Side-chain choices in a minibinder for ElaA

The target is the bacterial protein ElaA: MLDIKVKKFNELTIQELYSLLKLRSEIFVVEQDCVYQDLDGKDTKSLHVIGLKNNEVVAYTRIFKPGDYFDIASIGRVAVHKDHRKYGYGKDIMHASINAVNDKFKEQKIKISAQTYLNKFYTELGFEAIGEGYLEDGIPHIAMVKE

The starting design is a 91-residue minibinder: GARELFREIEEILEEIHRYARRLRRFVLPPDFKRARRIARRKAYQFLFAYYNGGFKNGDDEEDRRQLREVLEEMRRVLRRSKRLLRRLERQ

Predicted complex (target, then binder):
Amino acid sequence: MLDIKVKKFNELTIQELYSLLKLRSEIFVVEQDCVYQDLDGKDTKSLHVIGLKNNEVVAYTRIFKPGDYFDIASIGRVAVHKDHRKYGYGKDIMHASINAVNDKFKEQKIKISAQTYLNKFYTELGFEAIGEGYLEDGIPHIAMVKE
Amino acid sequence: GARELFREIEEILEEIHRYARRLRRFVLPPDFKRARRIARRKAYQFLFAYYNGGFKNGDDEEDRRQLREVLEEMRRVLRRSKRLLRRLERQ
Repeated sequence: MLDIKVKKFNELTIQELYSLLKLRSEIFVVEQDCVYQDLDGKDTKSLHVIGLKNNEVVAYTRIFKPGDYFDIASIGRVAVHKDHRKYGYGKDIMHASINAVNDKFKEQKIKISAQTYLNKFYTELGFEAIGEGYLEDGIPHIAMVKE
Repeated sequence: GARELFREIEEILEEIHRYARRLRRFVLPPDFKRARRIARRKAYQFLFAYYNGGFKNGDDEEDRRQLREVLEEMRRVLRRSKRLLRRLERQ
């Protein structure tokens, strides 16, 4: 069972912060071969949803209240460590993130920007696609909203 | 079936990663770097969907077609990675 915690930026220990940033770097920069500014200045305003195994962050999202990223609440940086990928932790961390938006922000509506291939995954979590799809660096994306 | 395609995606992705490490000391064609990045990003998303139930209710023909297209794209990137490494190491 994944141990999941929801923390403000200033509630993270230095070890937790390093571990989650290491995971994001491994997934979004190294594994996906994409040089970009992952540390975008928004981490201080988000809640951090961290999934722990042996004191290491192996699953992660960050969540924003309305106005801090989108005009409604949002979830982003959805990541699962490659060595823990086979255990359904992506679904687990998303459930925890949805619950945290409801509990911590008192919000029901959540927006994400999703690669269209993940449509079935997010639809099972209650998200519905809105608007038209678009390409980002040759990869199809679409906005999705959960009520 | 789709399980075998996902296993192959994992294997080729790991090979692409190994060649990327060996190639990192060289200046590479920009079109190759873009193609490699796109293939790796697509592969990651298909694997994420697979392990989190995105294909659990059966494989429709469109999903399998998309998987085969990504797999061929990855094979092309791997072949080009191997050719580039051979040429660049001889210089």

Every structure and outcome here comes from computation, and none from a measurement of binding.

Round 1. What happens when the binder takes R41→Y/D63→K, in its second and third helices?

Result: The pair is predicted to weaken binding, so the start remains the running best. Binder R41 and D63 form salt bridges with target D137 and K120, respectively, whereas the variant cannot be placed reliably. A lysine facing K120 may be repelled, but this round cannot separate the substitutions.

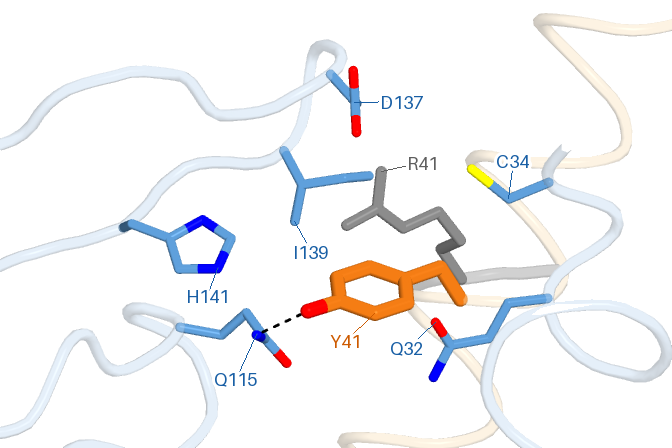
R41→Y near target Q32, D137 and I139, with the old side chain gray, the new one orange and target residues blue. The close-ups each come from a single predicted structure, whose polar contacts are dashed; only those that persist from model to model count as bonds in the text.

Round 2. What does F55→I do in the binder loop after helix 2?

Result: It is predicted to be harmless, but brings no gain and is not kept. Neither side chain holds a lasting contact with the target here.

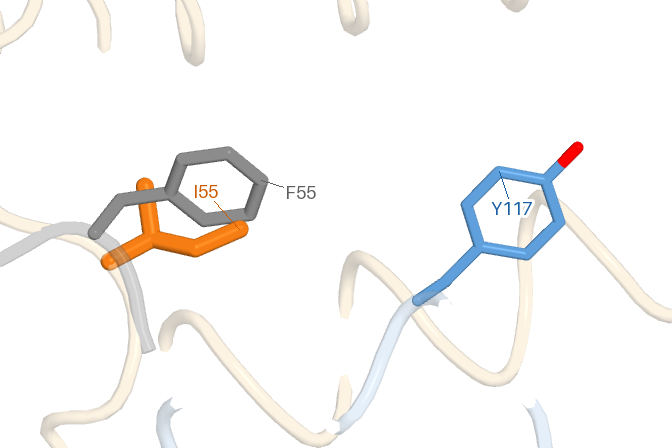
F55→I, with target Y117.

Round 3. How does Y51→I fare in helix 2?

Result: This design is expected to be a far weaker binder and is dropped. The tyrosine lies against target R85 and K86, and with isoleucine no dependable binding arrangement emerges. A broad ring probably covers those long side chains better than a short, branched group can.

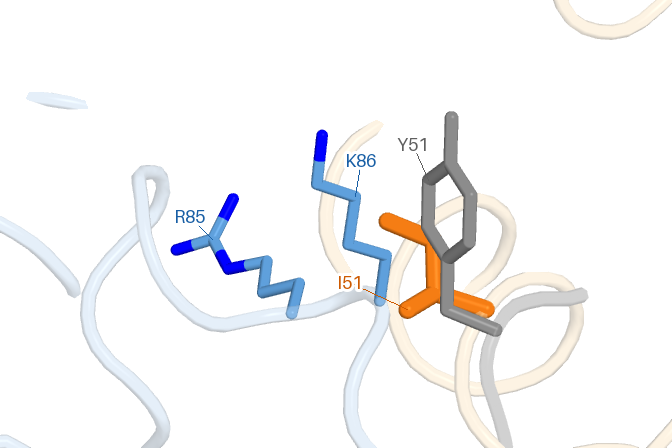
Y51→I, with target R85 and K86.

Round 4. What follows from Q45→A, midway along the binder's contact helix, helix 2?

Result: It is predicted to strengthen binding and enters the running best. Glutamine touches target Q115 and L118, while alanine keeps only L118. A small, helix-favoring methyl group may suit that leucine better than a polar amide does.

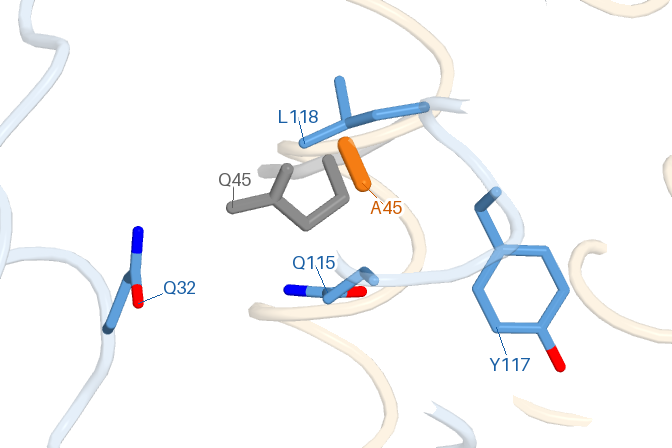
Q45→A, with target Q115 and L118.

Round 5. With A45 in place, what about N52→M near the end of helix 2?

Result: Predicted binding weakens greatly, so N52 stays. The asparagine hydrogen-bonds to the backbone of target G90 and K91. Methionine still meets target G90 and F121 but makes neither bond, which likely explains much of the loss. The salt bridge from binder E10 to target K86 also disappears.

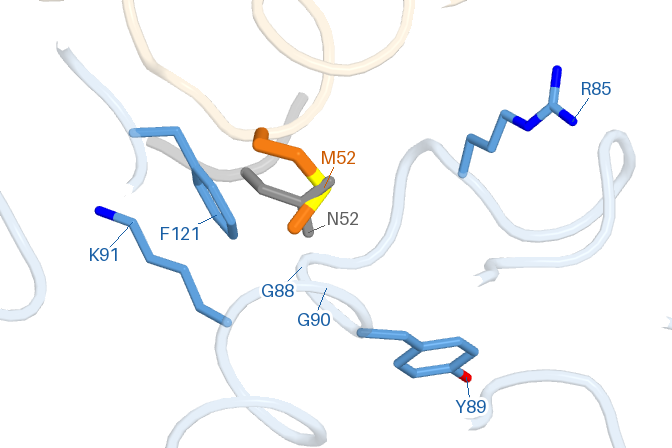
N52→M, with target G90, K91 and F121.

Round 6. How does the binder respond to K42→M/N57→Y, in helix 2 and the following loop?

Result: Together they are predicted to be harmful, and neither is kept. Position 42 touches target Y117 either way. Position 57 trades a hydrogen bond to target E124 for contact with K120, which binder F55 no longer reaches. The loop changes may be responsible, though neither substitution is tested alone.

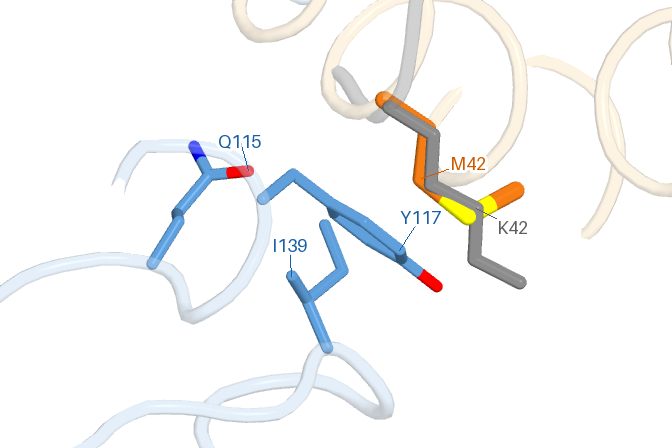
K42→M, with target Y117 and I139.

Round 7. What comes of R37→S/F48→V, both in helix 2?

Result: A much weaker binder is expected, and the pair is set aside. Serine gains hydrogen bonds to the backbone of target Q32 and D33 but gives up arginine's salt bridge with D137. Binder F48 nestles among target V78, V80, G90, L118 and F121, of which valine reaches only L118. Underfilling this hydrophobic pocket is a plausible cost, alongside the lost charge pair.

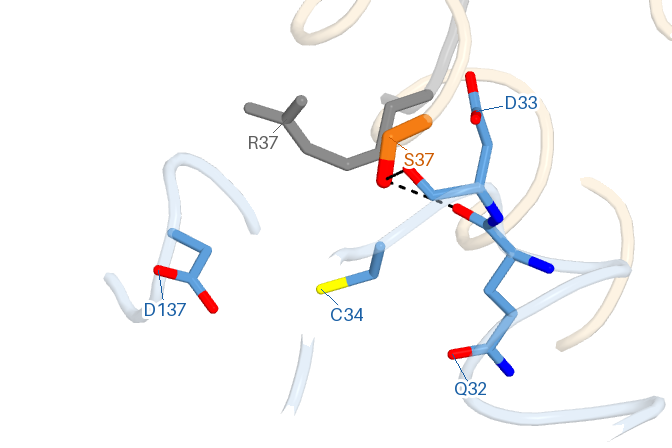
R37→S, with target Q32, D33 and D137.

Round 8. What is the effect of G54→Y in the binder's loop?

Result: The substitution is predicted to weaken binding and is not adopted. Glycine only grazes target K120 and F121. Tyrosine rests on K120, but binder F55 loses its contact there, and salt bridges from binder E10 and K56 to target K86 and E124 vanish. The large ring may disturb how the loop sits.

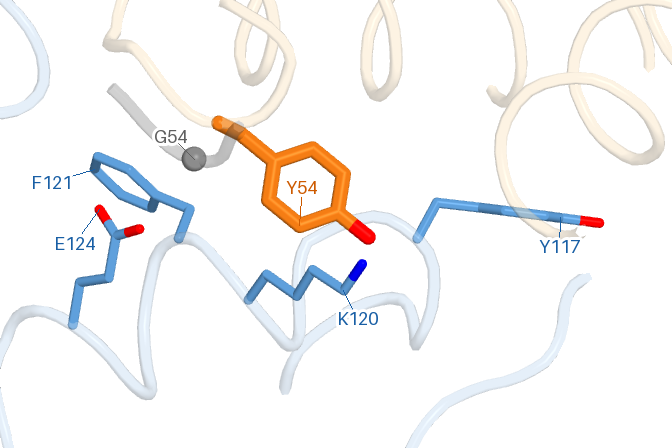
G54→Y, with target K120, F121 and E124.

Round 9. And F46→K, in helix 2?

Result: It is predicted to be harmful, leaving the running best unchanged. Both side chains touch target Y117, so the contacts alone do not explain it. Perhaps that ring prefers a nonpolar neighbor to a charged one.

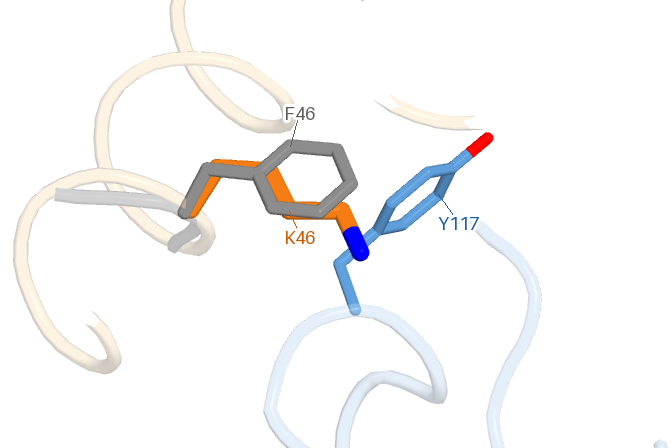
F46→K, with target Y117.

Round 10. What if helix 2 takes N52→Y?

Result: Binding is predicted to weaken sharply, and asparagine is retained. The variant has no trustworthy modelled position on the target. As with methionine, the likely trouble is a larger side chain that cannot reproduce the amide's bonds to the backbone of target G90 and K91.

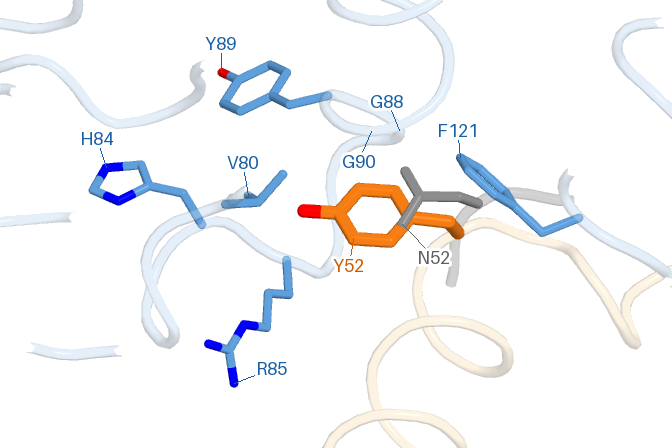
N52→Y, with target G88, G90 and F121.

Round 11. How does R41→Y behave on its own in helix 2?

Result: It is expected to give a weaker binder and is discarded. Tyrosine keeps contact with target Q32 and I139 and adds a hydrogen bond to Q115, but loses the salt bridges to E136 and D137. Binder R37 also loses its bridge to D137, so the ring may unsettle its neighbors as well as remove a charge.

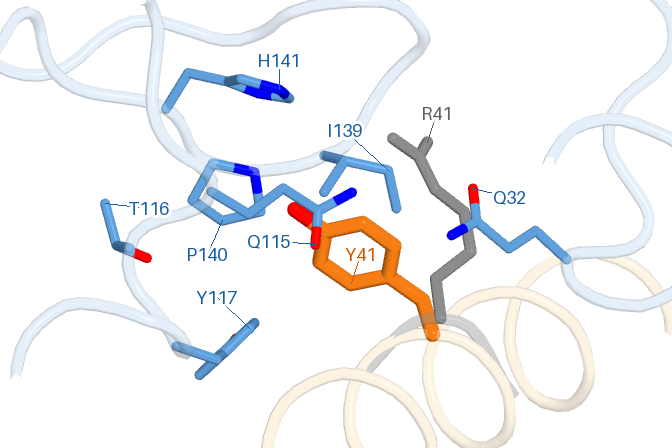
R41→Y, with target Q32, Q115 and I139.

Round 12. What does exchanging two helix 2 side chains, I38→F/F48→I, do?

Result: The exchange is predicted to be very harmful and is not kept. Beforehand, binder I38 meets target I139 and binder F48 fills the hydrophobic pocket; afterward, the complex is too uncertain to read. This fits a need for the ring at 48, although again a second substitution could share the blame.

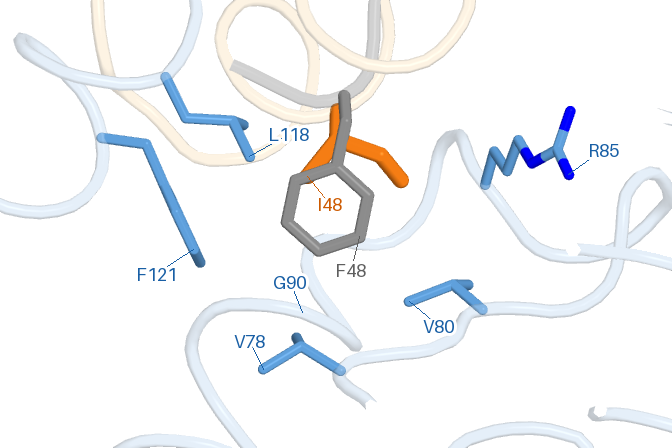
F48→I, with target V78, V80, L118 and F121.

Round 13. Where does R40→Y, also in helix 2, leave the design?

Result: A stronger binder is expected, and it becomes the running best. Arginine pairs with target D33 and bonds to the backbone of E31. Tyrosine hydrogen-bonds to E31 and lies along E31 and Q32, suggesting that close packing here is worth more than the salt bridge.

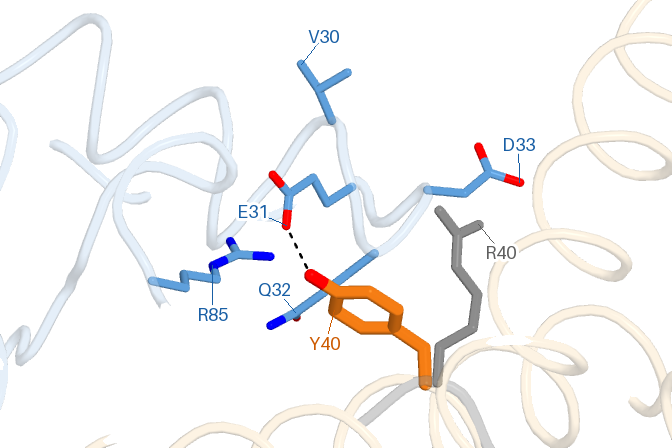
R40→Y, with target E31, Q32 and D33.

Round 14. What about R37→L/R41→N, a turn apart on helix 2?

Result: The pair is predicted to weaken binding greatly, so both arginines stay. Leucine finds no stable partner, asparagine keeps only target I139, and both salt bridges to D137 are gone. Binder I38, F48 and D60 lose contacts too. Removing both positive charges beside this acidic loop may loosen the wider interface.

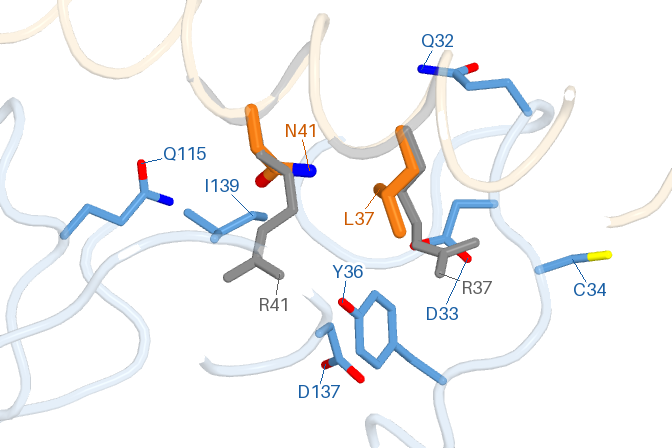
R37→L/R41→N, with target Q32, C34, D137 and I139.

Round 15. How do Y40→I/F46→L, replacing two rings in helix 2, turn out?

Result: They are predicted to be helpful, and both join the running best. Isoleucine gives up the hydrogen bond to target E31 and sits against Q32 and D33, while binder H17 and Y44 gain contacts with E31. Leucine preserves a nonpolar contact with target Y117. Either substitution, or both, could supply the gain.

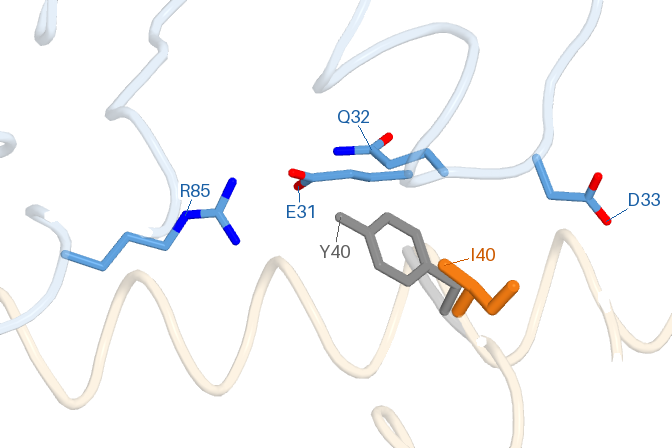
Y40→I, with target E31, Q32 and D33.

Round 16. What does K33→R do, early in the binder's second helix?

Result: Predicted binding is about the same, and lysine stays. Arginine turns a glancing contact with target D33 into a salt bridge, and binder R34 gains one with target D137. Such extra pairs may add little because other binder arginines already engage both aspartates.

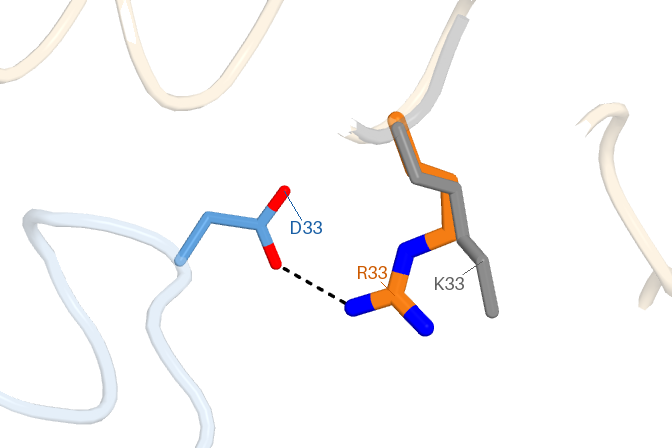
Binder K33→R, with target D33.

Round 17. What happens with G54→T/D59→L in the binder's loop?

Result: The combination is predicted to strengthen binding and is carried forward. Threonine settles against target K120, and binder D60 regains its salt bridge there, although binder F55, K56 and N57 lose contacts. Position 59 has no persistent target partner before or after. Threonine may fit where tyrosine is too bulky, but its share of the gain is not isolated.

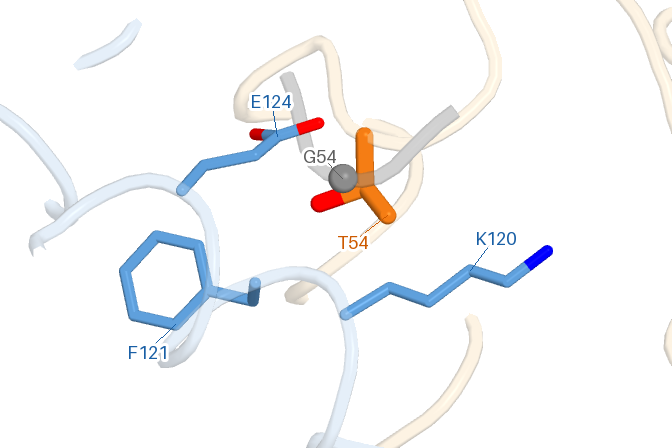
G54→T, with target K120, F121 and E124.

Round 18. How does L46→K fare in helix 2?

Result: The variant is expected to be a weaker binder, so leucine remains. Lysine keeps the contact with target Y117 and even adds a hydrogen bond to its backbone. As in round 9, the cost may lie in putting a charge where a nonpolar group fits.

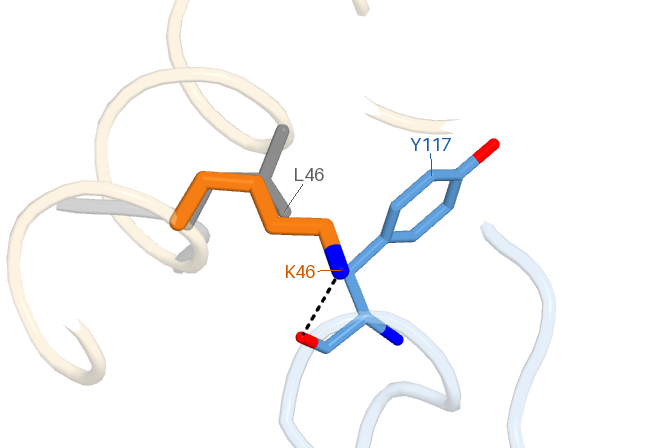
L46→K, with target Y117.

Round 19. What follows when R41→G removes a side chain from helix 2?

Result: It is predicted to be harmless, with no gain, and is not adopted. Arginine's contacts with target Q32, D137 and I139 go, but the glycine backbone bonds to target Q115, and binder I38 and A45 gain contacts with target G138 and Q115. Closer approach may compensate, so lost charge alone probably does not explain round 11.

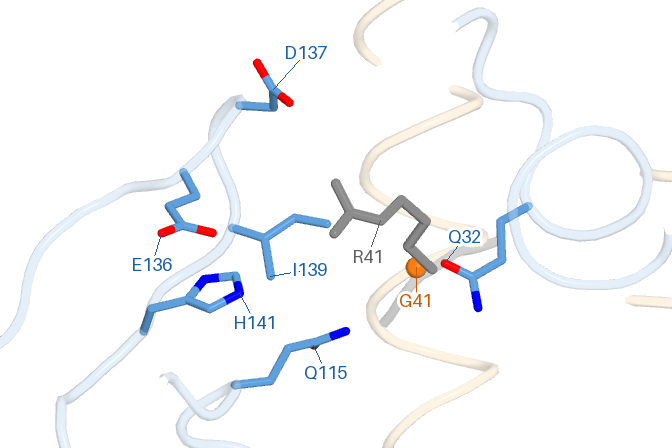
R41→G, with target Q32, Q115, D137 and I139.

The best design overall carries R40→I/Q45→A/F46→L/G54→T/D59→L and is expected to be a far stronger binder than the start: GARELFREIEEILEEIHRYARRLRRFVLPPDFKRARRIAIRKAYALLFAYYNGTFKNGLDEEDRRQLREVLEEMRRVLRRSKRLLRRLERQ

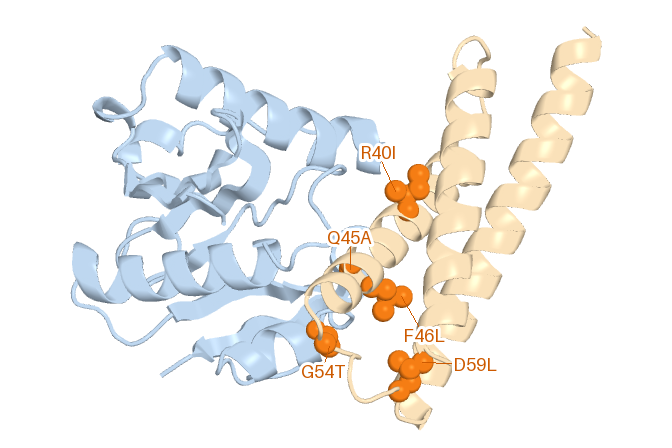
The whole final complex, with the target pale blue, the binder pale orange and side chains that differ from the start as orange spheres.

The predictions favor an interface carried by binder helix 2. Its firmest preferences are a small amide at 52 for the backbone of target G90 and K91, a ring at 51 against target R85 and K86, and, judging from paired substitutions, phenylalanine at 48 in the hydrophobic pocket. They also favor alanine at 45 beside target L118, a nonpolar residue at 46 beside target Y117, and tyrosine or isoleucine at 40 against target Q32. In the loop, threonine at 54 is favored together with leucine at 59.

Near target D137, the favored designs keep binder R37, while position 41 accepts arginine or glycine. The predictions argue against removing both arginines together, and against tyrosine at 41 or 54, lysine at 46, bulk at 52, and short branched side chains at 48 or 51.